# A helical minibinder against an actinomycete signal protein

The starting design was an 81-residue minibinder of three helices, set against a signal protein from Actinomycetes, possibly a single domain of it. All structures and binding outcomes described here came from computation, not measurement.

Target sequence: MQPGEVQGTWWSWAAGAPSGRNPVEDTTGEFCAAGQPAGLWLLAGTFGGAVSRRCEVPAGRTIVAPVVNQRGSEQECAEFMRSAAGSITLDGKNVPLKRWSPTPITIVGVAGNPASDEGVVQAYGCGLWGVIPPLAAGQHKLAIRGSSGDFRTAADYKLTVSG

Starting binder sequence: NELERLPKLVEMFMRYMRRAIEQLEEAIKNGGDDDDDADELRSDLKKMKKIDEKFEDFEKNGDEKTKEEMREFLRRLQRRI

Backbone model:
């Protein structure tokens, strides 16, 4: 999957639910299933700080999660990437990360979402990303830790994957 | 419109910022043996507390200039996850 498609899809997912029912602001995982695209299962860090989330995941989904990511101008993304750092662990093991330089993306946001303006937004996306093949049925722990400059984000996911 | 949603977005970001402050305070309390590590955490905590002060000022002094400044500030926070 191309970095622009993945990042655009991810940001549109993040902007695809209003505040109060949005999976990125969610501190428990209650809304993790909202608006998931076909074939993928998107996970998120936070707008800052740490959360623990539980999420039920259908079988066969490729998991896509940022360690730390940004939308913005090309220059803002380039600056963000100079200090972007972090990790994803899955069941105690490091997940290899993809480092995506600033890439043009299109974001579609719904009214009242916490992640973008309402409507169509043209921007750049960038970040450190994990792409994980579908998990075996059962329980998995996925931990996100990310930073760039003074921004820090963390999420602990307990994933229950359907058989 | 964005102006009608601004108080709800401020409330949401206040919860996130206060949680982040609590996590930094706990990390400092439980931190490593190296003073340099603790100094980085204290610097991060100072920055997060300045953000929280901005939200508090908005609650007290929500005139038109303050609303515009808060909206732009929230746009900067919204773009990183």
């Amino acid at each position: 999957m191309q970095p622009g498609e993945v990042q655009g899809t991810w940001w549109s997912w993040a902007a695809g639910a209003p505040s109060g029912r949005n999976p990125v602001e969610d501190t428990t995982g209650e809304f993790c299933a909202a608006g998931q695209p076909a074939g993928l299962w998107l996970l998120a860090g936070t707008f800052g700080g740490a959360v623990s989330r539980r999420c039920e995941v259908p079988a066969g989904r490729t998991i896509v999660a940022p360690v730390v990511n940004q939308r913005g101008s090309e220059q803002e993304c380039a600056e963000f990437m100079r200090s972007a750092a972090g990790s994803i662990t899955l069941d105690g093991k490091n997940v290899p990360l993809k480092r995506w330089s600033p890439t043009p993306i299109t974001i579609v946001g719904v009214a009242g979402n916490p992640a973008s303006d309402e409507g169509v937004v043209q921007a750049y996306g960038c970040g450190l990303w994990g792409v994980i093949p579908p998990l075996a049925a059962g329980q998995h722990k996925l931990a996100i830790r990310g930073s760039s400059g003074d921004f820090r984000t963390a999420a602990d996911y307990k994933l229950t994957v359907s058989g | 419109n964005e102006l009608e949603r601004l108080p709800k977005l401020v409330e949401m970001f206040m919860r996130y910022m206060r949680r982040a402050i609590e996590q930094l305070e706990e990390a400092i309390k439980n931190g490593g043996d190296d003073d340099d590590d603790a100094d980085e955490l204290r610097s991060d905590l100072k920055k997060m507390k300045k953000i929280d002060e901005k939200f508090e000022d908005f609650e007290k002094n929500g005139d038109e200039k303050t609303k515009e400044e808060m909206r732009e500030f929230l746009r900067r926070l919204q773009r990183r996850i």

The binder's first helix lay across target loops bearing Glu25, Thr27, Phe47 and Pro114, while the second offered a salt bridge to the target's Arg152. The end of the third ran alongside the target strand from Asn69 to Arg71, placing the binder's terminal Ile81 among the target's Trp10, Trp11 and Phe47. Each variant was made from the running best and compared with it.

## The first two helices

The first substitution was Ala20 to Val, at a binder position with no steady target contact. Predicted binding was much stronger, and the variant became the running best. Valine rested against the target's Gly49, where the lack of a side chain probably left room for extra bulk. Contacts also shifted elsewhere, with binder Arg15 gaining a hydrogen bond to target Ser19.

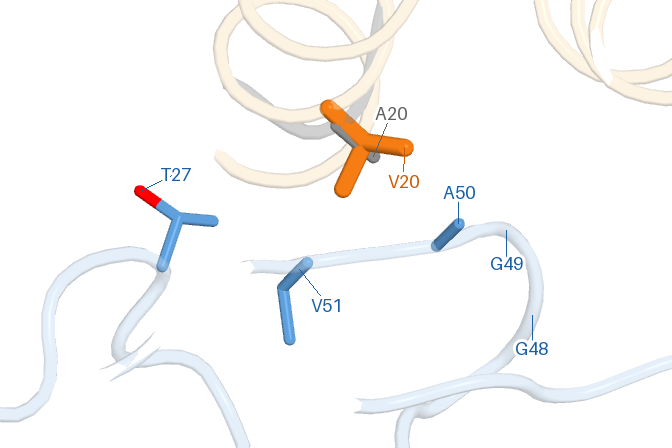
Ala20 to Val near target Gly48, Gly49 and Ala50, with the old binder overlaid on the new pose (old side chain gray, new orange, target blue). These views use one predicted model apiece and draw its polar contacts as dashes; some don't hold up in repeat predictions, and the text doesn't count them.

Binder Asp37, also without a steady partner, was changed to Lys. Computed binding went down. The lysine lay near the target's Arg145, suggesting repulsion between positive charges.

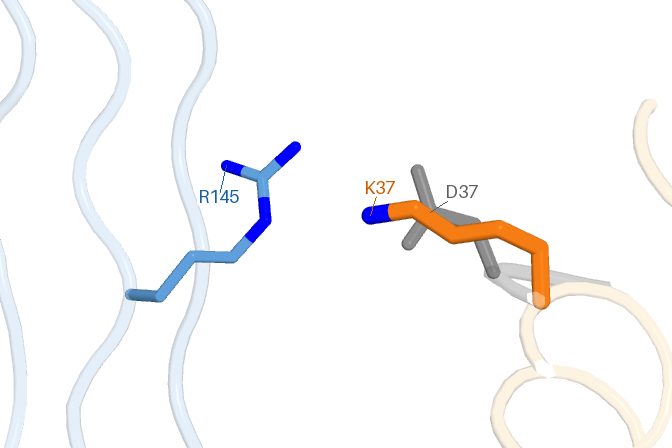
Asp37 to Lys beside target Arg145.

## The strand edge, Ala50 and the tryptophan pocket

Arg79 to Trp altered a binder residue that lay against target Arg71, paired with its backbone and formed a salt bridge with Glu76. The substitution was expected to hurt considerably. Tryptophan kept the backbone pairing and touched Arg71, Gly72 and Glu76, but this apparently could not replace the salt bridge.

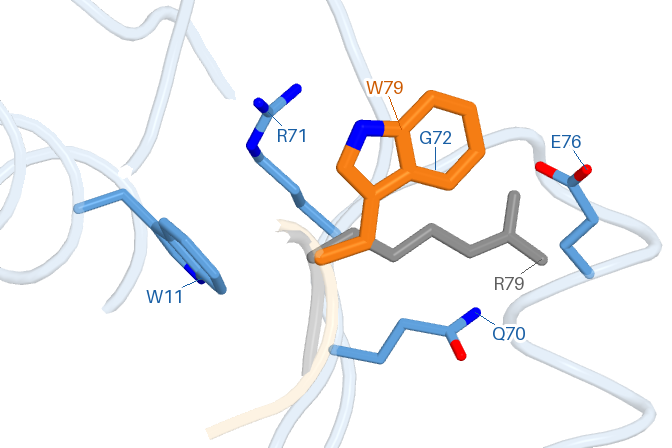
Arg79 to Trp near target Arg71, Gly72 and Glu76.

Binder Leu24, which sat against the target's Ala50, became Ile. Predicted binding was weaker. Isoleucine only grazed Ala50, and the binder's Glu40 and Asp44 lost contacts with target Arg152. Branching nearer the backbone may have spoiled the fit.

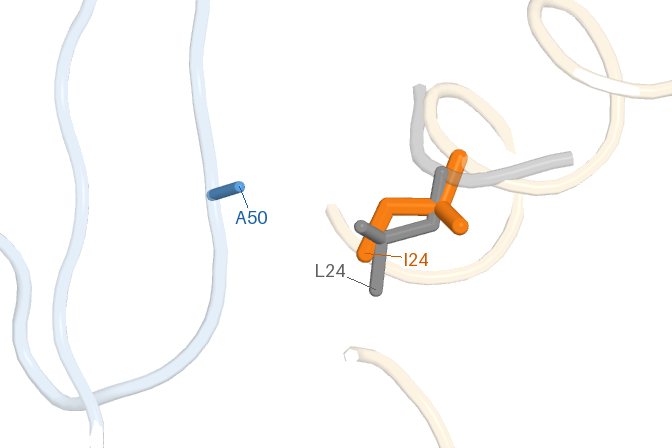
Leu24 to Ile beside target Ala50.

Ile81 to Leu changed the binder's terminus, which nestled among target Trp10, Trp11, Val24, Gly45, Thr46 and Phe47 and hydrogen-bonded through its backbone to Asn69. Computed binding fell. Leucine retained the backbone bonds but lost Val24 and Gly45, so the pocket seemed sensitive to shape as well as hydrophobicity.

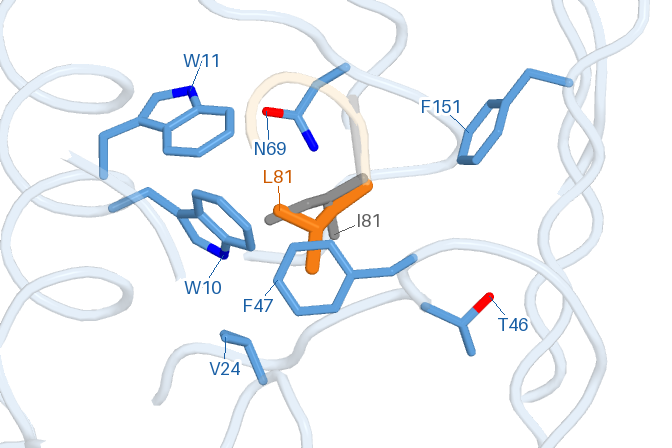
Ile81 to Leu among target Trp10, Trp11, Val24 and Phe47.

## Around Arg152, Phe47 and Pro114

Binder Asp44, salt-bridged to the target's Arg152, was replaced by Asn. This was expected to hurt. Asparagine found no steady partner, and binder Glu40 also lost hold of Arg152. The likely cost was giving up a charge pair with nothing in exchange.

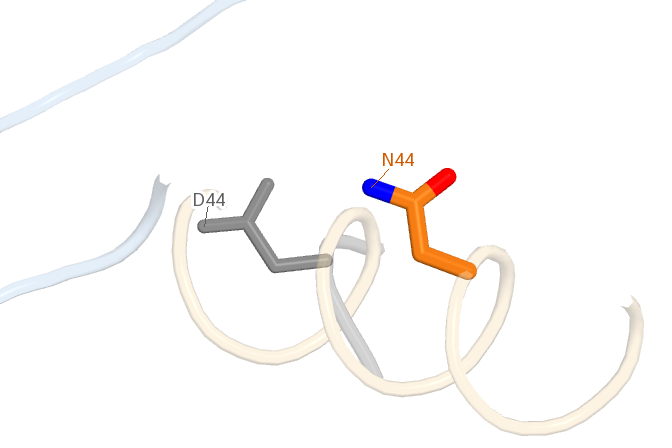
Asp44 to Asn, with the old binder overlaid on the new pose and no target residue close enough to draw.

Phe13 to Tyr added a hydroxyl to a binder ring that leaned on target Phe47. Predicted binding was far weaker. Tyrosine kept that contact, touched Pro114 and even hydrogen-bonded to its backbone. Elsewhere, binder Lys47 lost its bond to target Asp150 and lay near the like-charged Arg152. Accommodating the hydroxyl may have shifted the binder unfavorably.

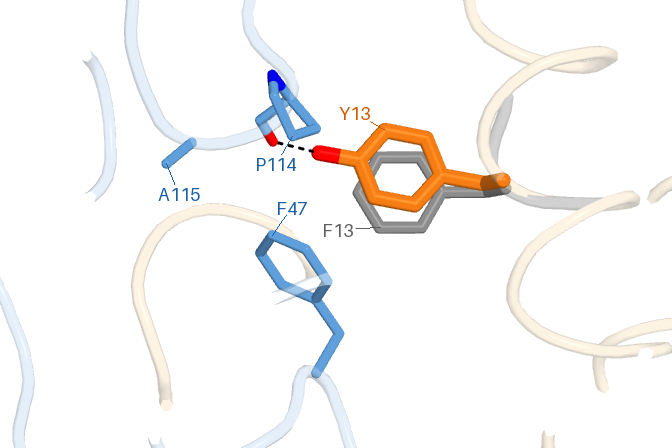
Phe13 to Tyr near target Phe47, Pro114 and Ala115.

Binder Tyr16 lay against target Glu25 and Phe47 and hydrogen-bonded to the backbone of Phe47 and Gly48. When it became Arg, computed binding dropped sharply. The complex could no longer be modelled with confidence, so no new contacts could be assigned. The tyrosine's rigid ring and hydroxyl probably served together as an anchor.

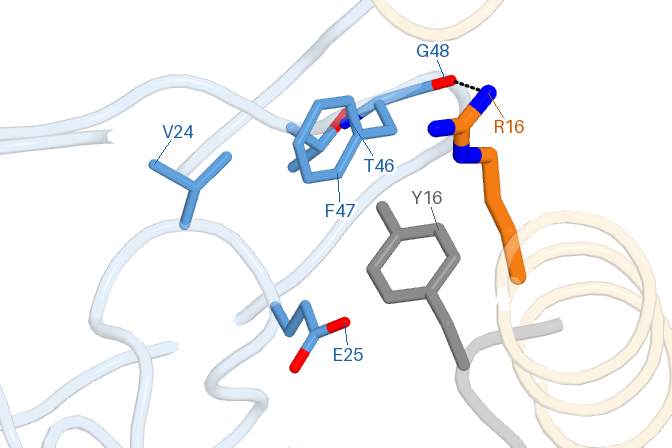
Tyr16 to Arg, shown with target Glu25, Phe47 and Gly48.

Met12 to Val shortened a binder side chain touching target Ser19 and Pro114. Predicted binding was essentially unchanged, and methionine stayed. Valine reached only Ser19, implying that this position's contact with Pro114 contributed little.

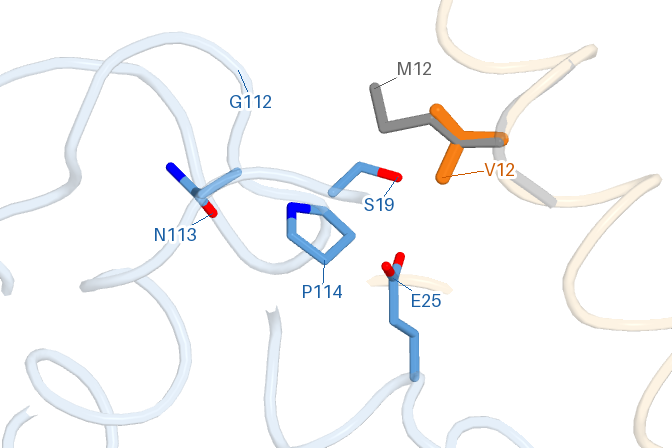
Met12 to Val near target Ser19 and Pro114.

Binder Glu40, which lay along target Arg152 and formed a salt bridge with it, was changed to Gln. Computed binding went down. Glutamine made no steady contact, and the binder's bonds from Asp44 to Arg152 and from Lys47 to Asp150 also disappeared. The negative charge seemed to steady this whole stretch of helix.

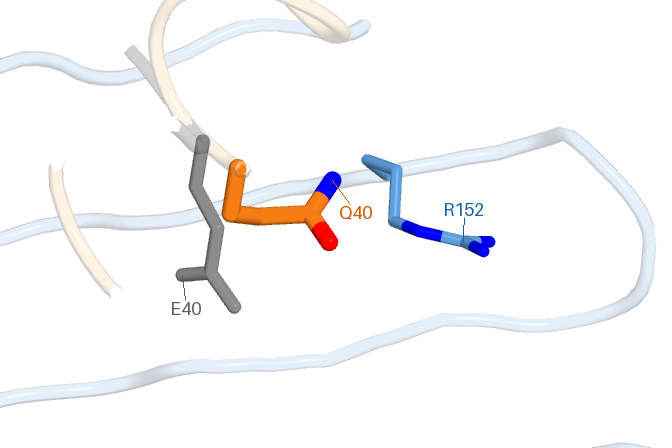
Glu40 to Gln beside target Arg152.

## Ala50 and the Asp150 loop

Leu24 to Val revisited the binder's contact with target Ala50. The substitution was expected to hurt. Like isoleucine, valine scarcely reached Ala50, and binder Met48 lost touch with target Gly48. Both results suggested a need for leucine's bulk farther from the backbone.

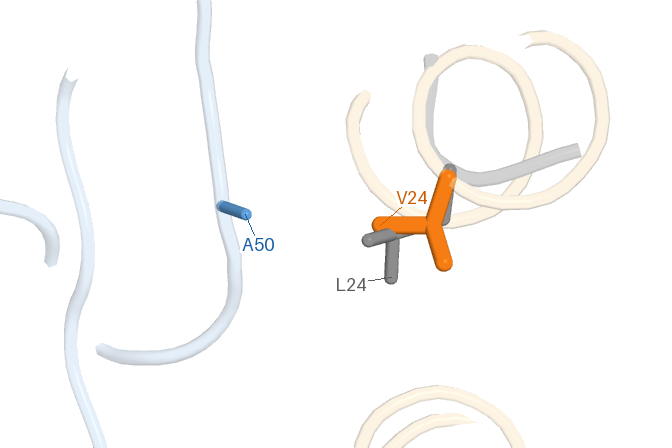
Leu24 to Val beside target Ala50.

Binder Arg80 rested on the target's Gln70, Phe80 and Phe151 and formed a salt bridge with Asp150. With Phe in its place, predicted binding was much weaker. The ring touched the same uncharged neighbors but could not pair with Asp150. Even in aromatic surroundings, the charge appeared to matter.

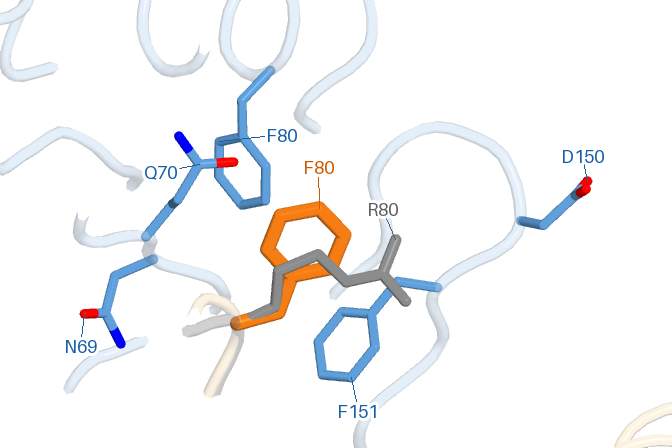
Arg80 to Phe among target Gln70, Phe80, Asp150 and Phe151.

Lys47 to Leu replaced a binder side chain hydrogen-bonded to the backbone of target Asp150. Computed binding declined. Leucine had no steady contact, and binder Glu40 parted from target Arg152. A nonpolar group probably had little to offer this polar patch.

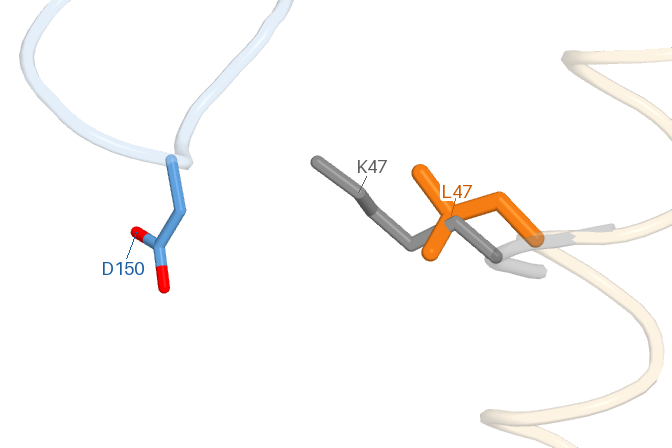
Lys47 to Leu near target Asp150.

## The two ends of the binder

Binder Glu2, close to the like-charged target Asp117, was switched to Arg. Predicted binding stayed about level, and the substitution was not kept. Arginine merely brushed Asp117, so charge at this peripheral position seemed unimportant.

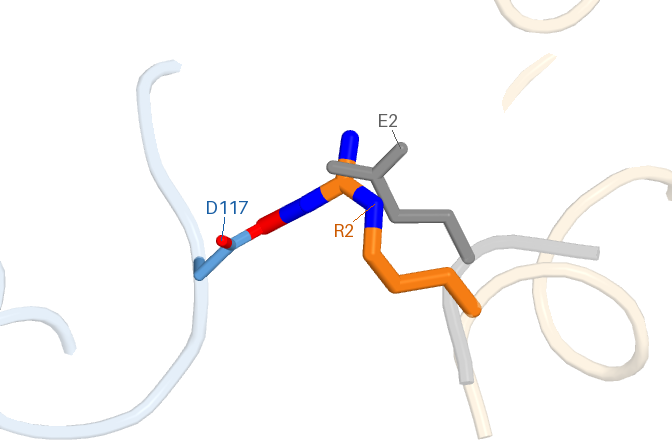
Glu2 to Arg near target Asp117.

Ile81 to His placed a polar ring at the binder position occupying the target's tryptophan pocket. Predicted binding was weaker. Histidine hydrogen-bonded to the backbone of Gly45 and Thr46, but lost contact with Trp11 and some of the bonding to Asn69. As with leucine, a less complete fit was the likely cause.

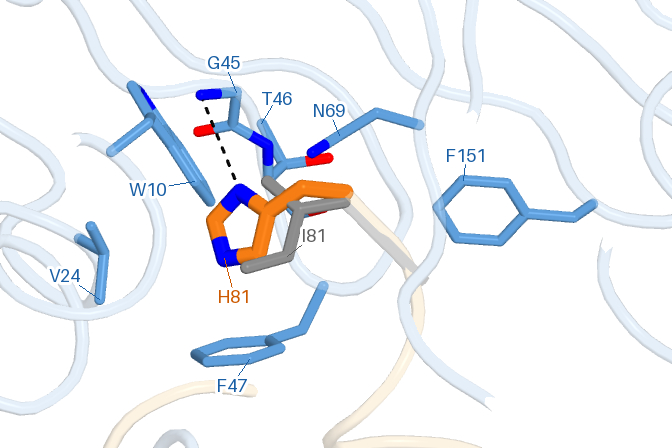
Ile81 to His among target Trp10, Gly45, Thr46 and Phe47.

## The Arg152 strand and the third helix

Asp44 to His again altered the binder's salt-bridge partner for target Arg152. Computed binding went up, and this variant became the running best. Histidine settled against the target's Gly49, Ala50, Arg152 and Thr153. Binder Glu40 now paired with target Arg145, and Met48 touched Gly49 while Val20 lost that contact. Unlike asparagine, the ring apparently gained enough surface contact to outweigh the lost charge.

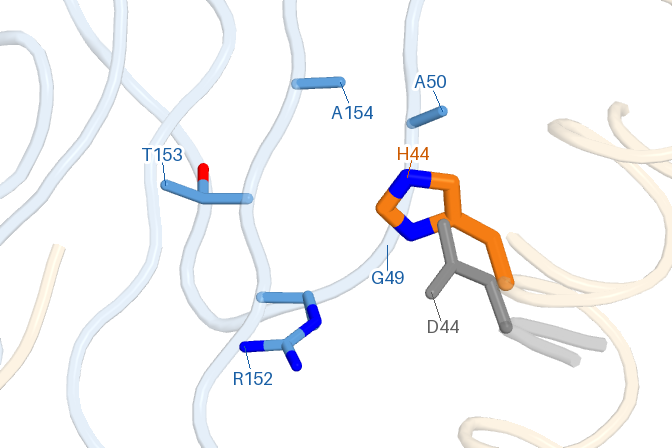
Asp44 to His against target Gly49, Ala50, Arg152 and Thr153.

On this background, binder Lys47, still bonded to the backbone of target Asp150, became Asp. Predicted binding hardly moved, and lysine was retained. Aspartate formed a salt bridge with target Arg152, seemingly trading one polar interaction for another, an option leucine had lacked.

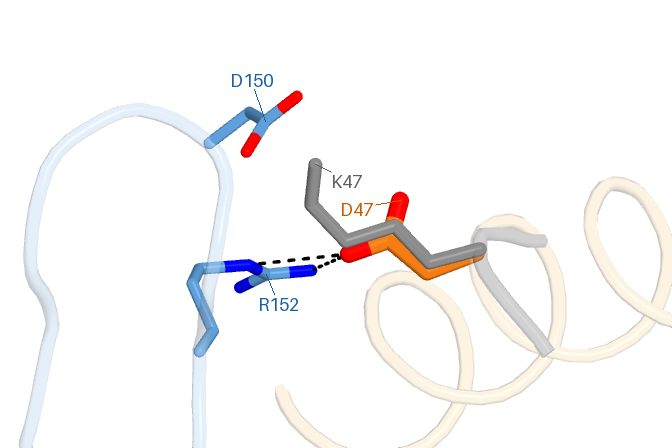
Lys47 to Asp near target Asp150 and Arg152.

Lys67 to Ala trimmed a residue on the binder's third helix that had no steady target contact. Computed binding was about the same, and the change was set aside. Alanine made no contact either, consistent with a position outside the interface.

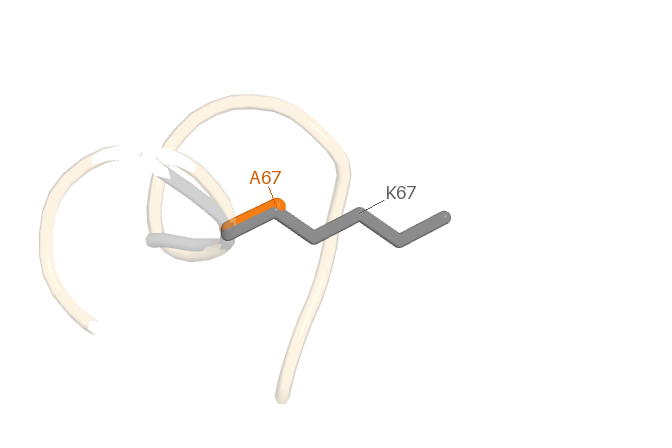
Lys67 to Ala, with no target residue close enough to draw.

## The whole interface

The overall best design carried Ala20 to Val and Asp44 to His. Its modelled interface was confident, and its predicted binding was much stronger than that of the starting design.

Final binder sequence: NELERLPKLVEMFMRYMRRVIEQLEEAIKNGGDDDDDADELRSHLKKMKKIDEKFEDFEKNGDEKTKEEMREFLRRLQRRI

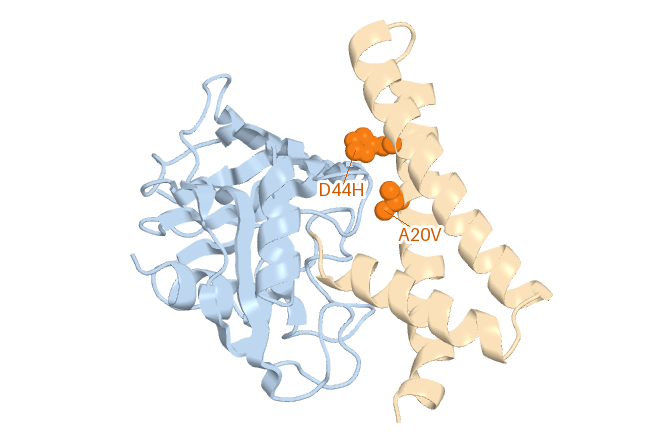
The final complex, with the target pale blue, the binder pale orange and the substituted side chains as orange spheres.

On the binder's first helix, the predictions favored Phe13 and Tyr16 against the target's Phe47 loop, with leucine at 24 to reach Ala50. Valine was preferred to alanine at 20, although its contact with Gly49 did not persist. On the second helix, they favored an acid at 40 near the target's arginines, a histidine ring at 44, and a charged side chain of either sign at 47. At the tail, they favored Arg79 and Arg80 paired with target Glu76 and Asp150, and Ile81 filling the tryptophan pocket. Binder positions 2, 12 and 67 tolerated the substitutions tried.

The predictions argued against exchanging the tail arginines for aromatic rings, adding a hydroxyl at 13, putting arginine at 16 or lysine at 37, branching near the backbone at 24, reshaping Ile81, and giving up a polar interaction on the second helix without gaining a contact in return.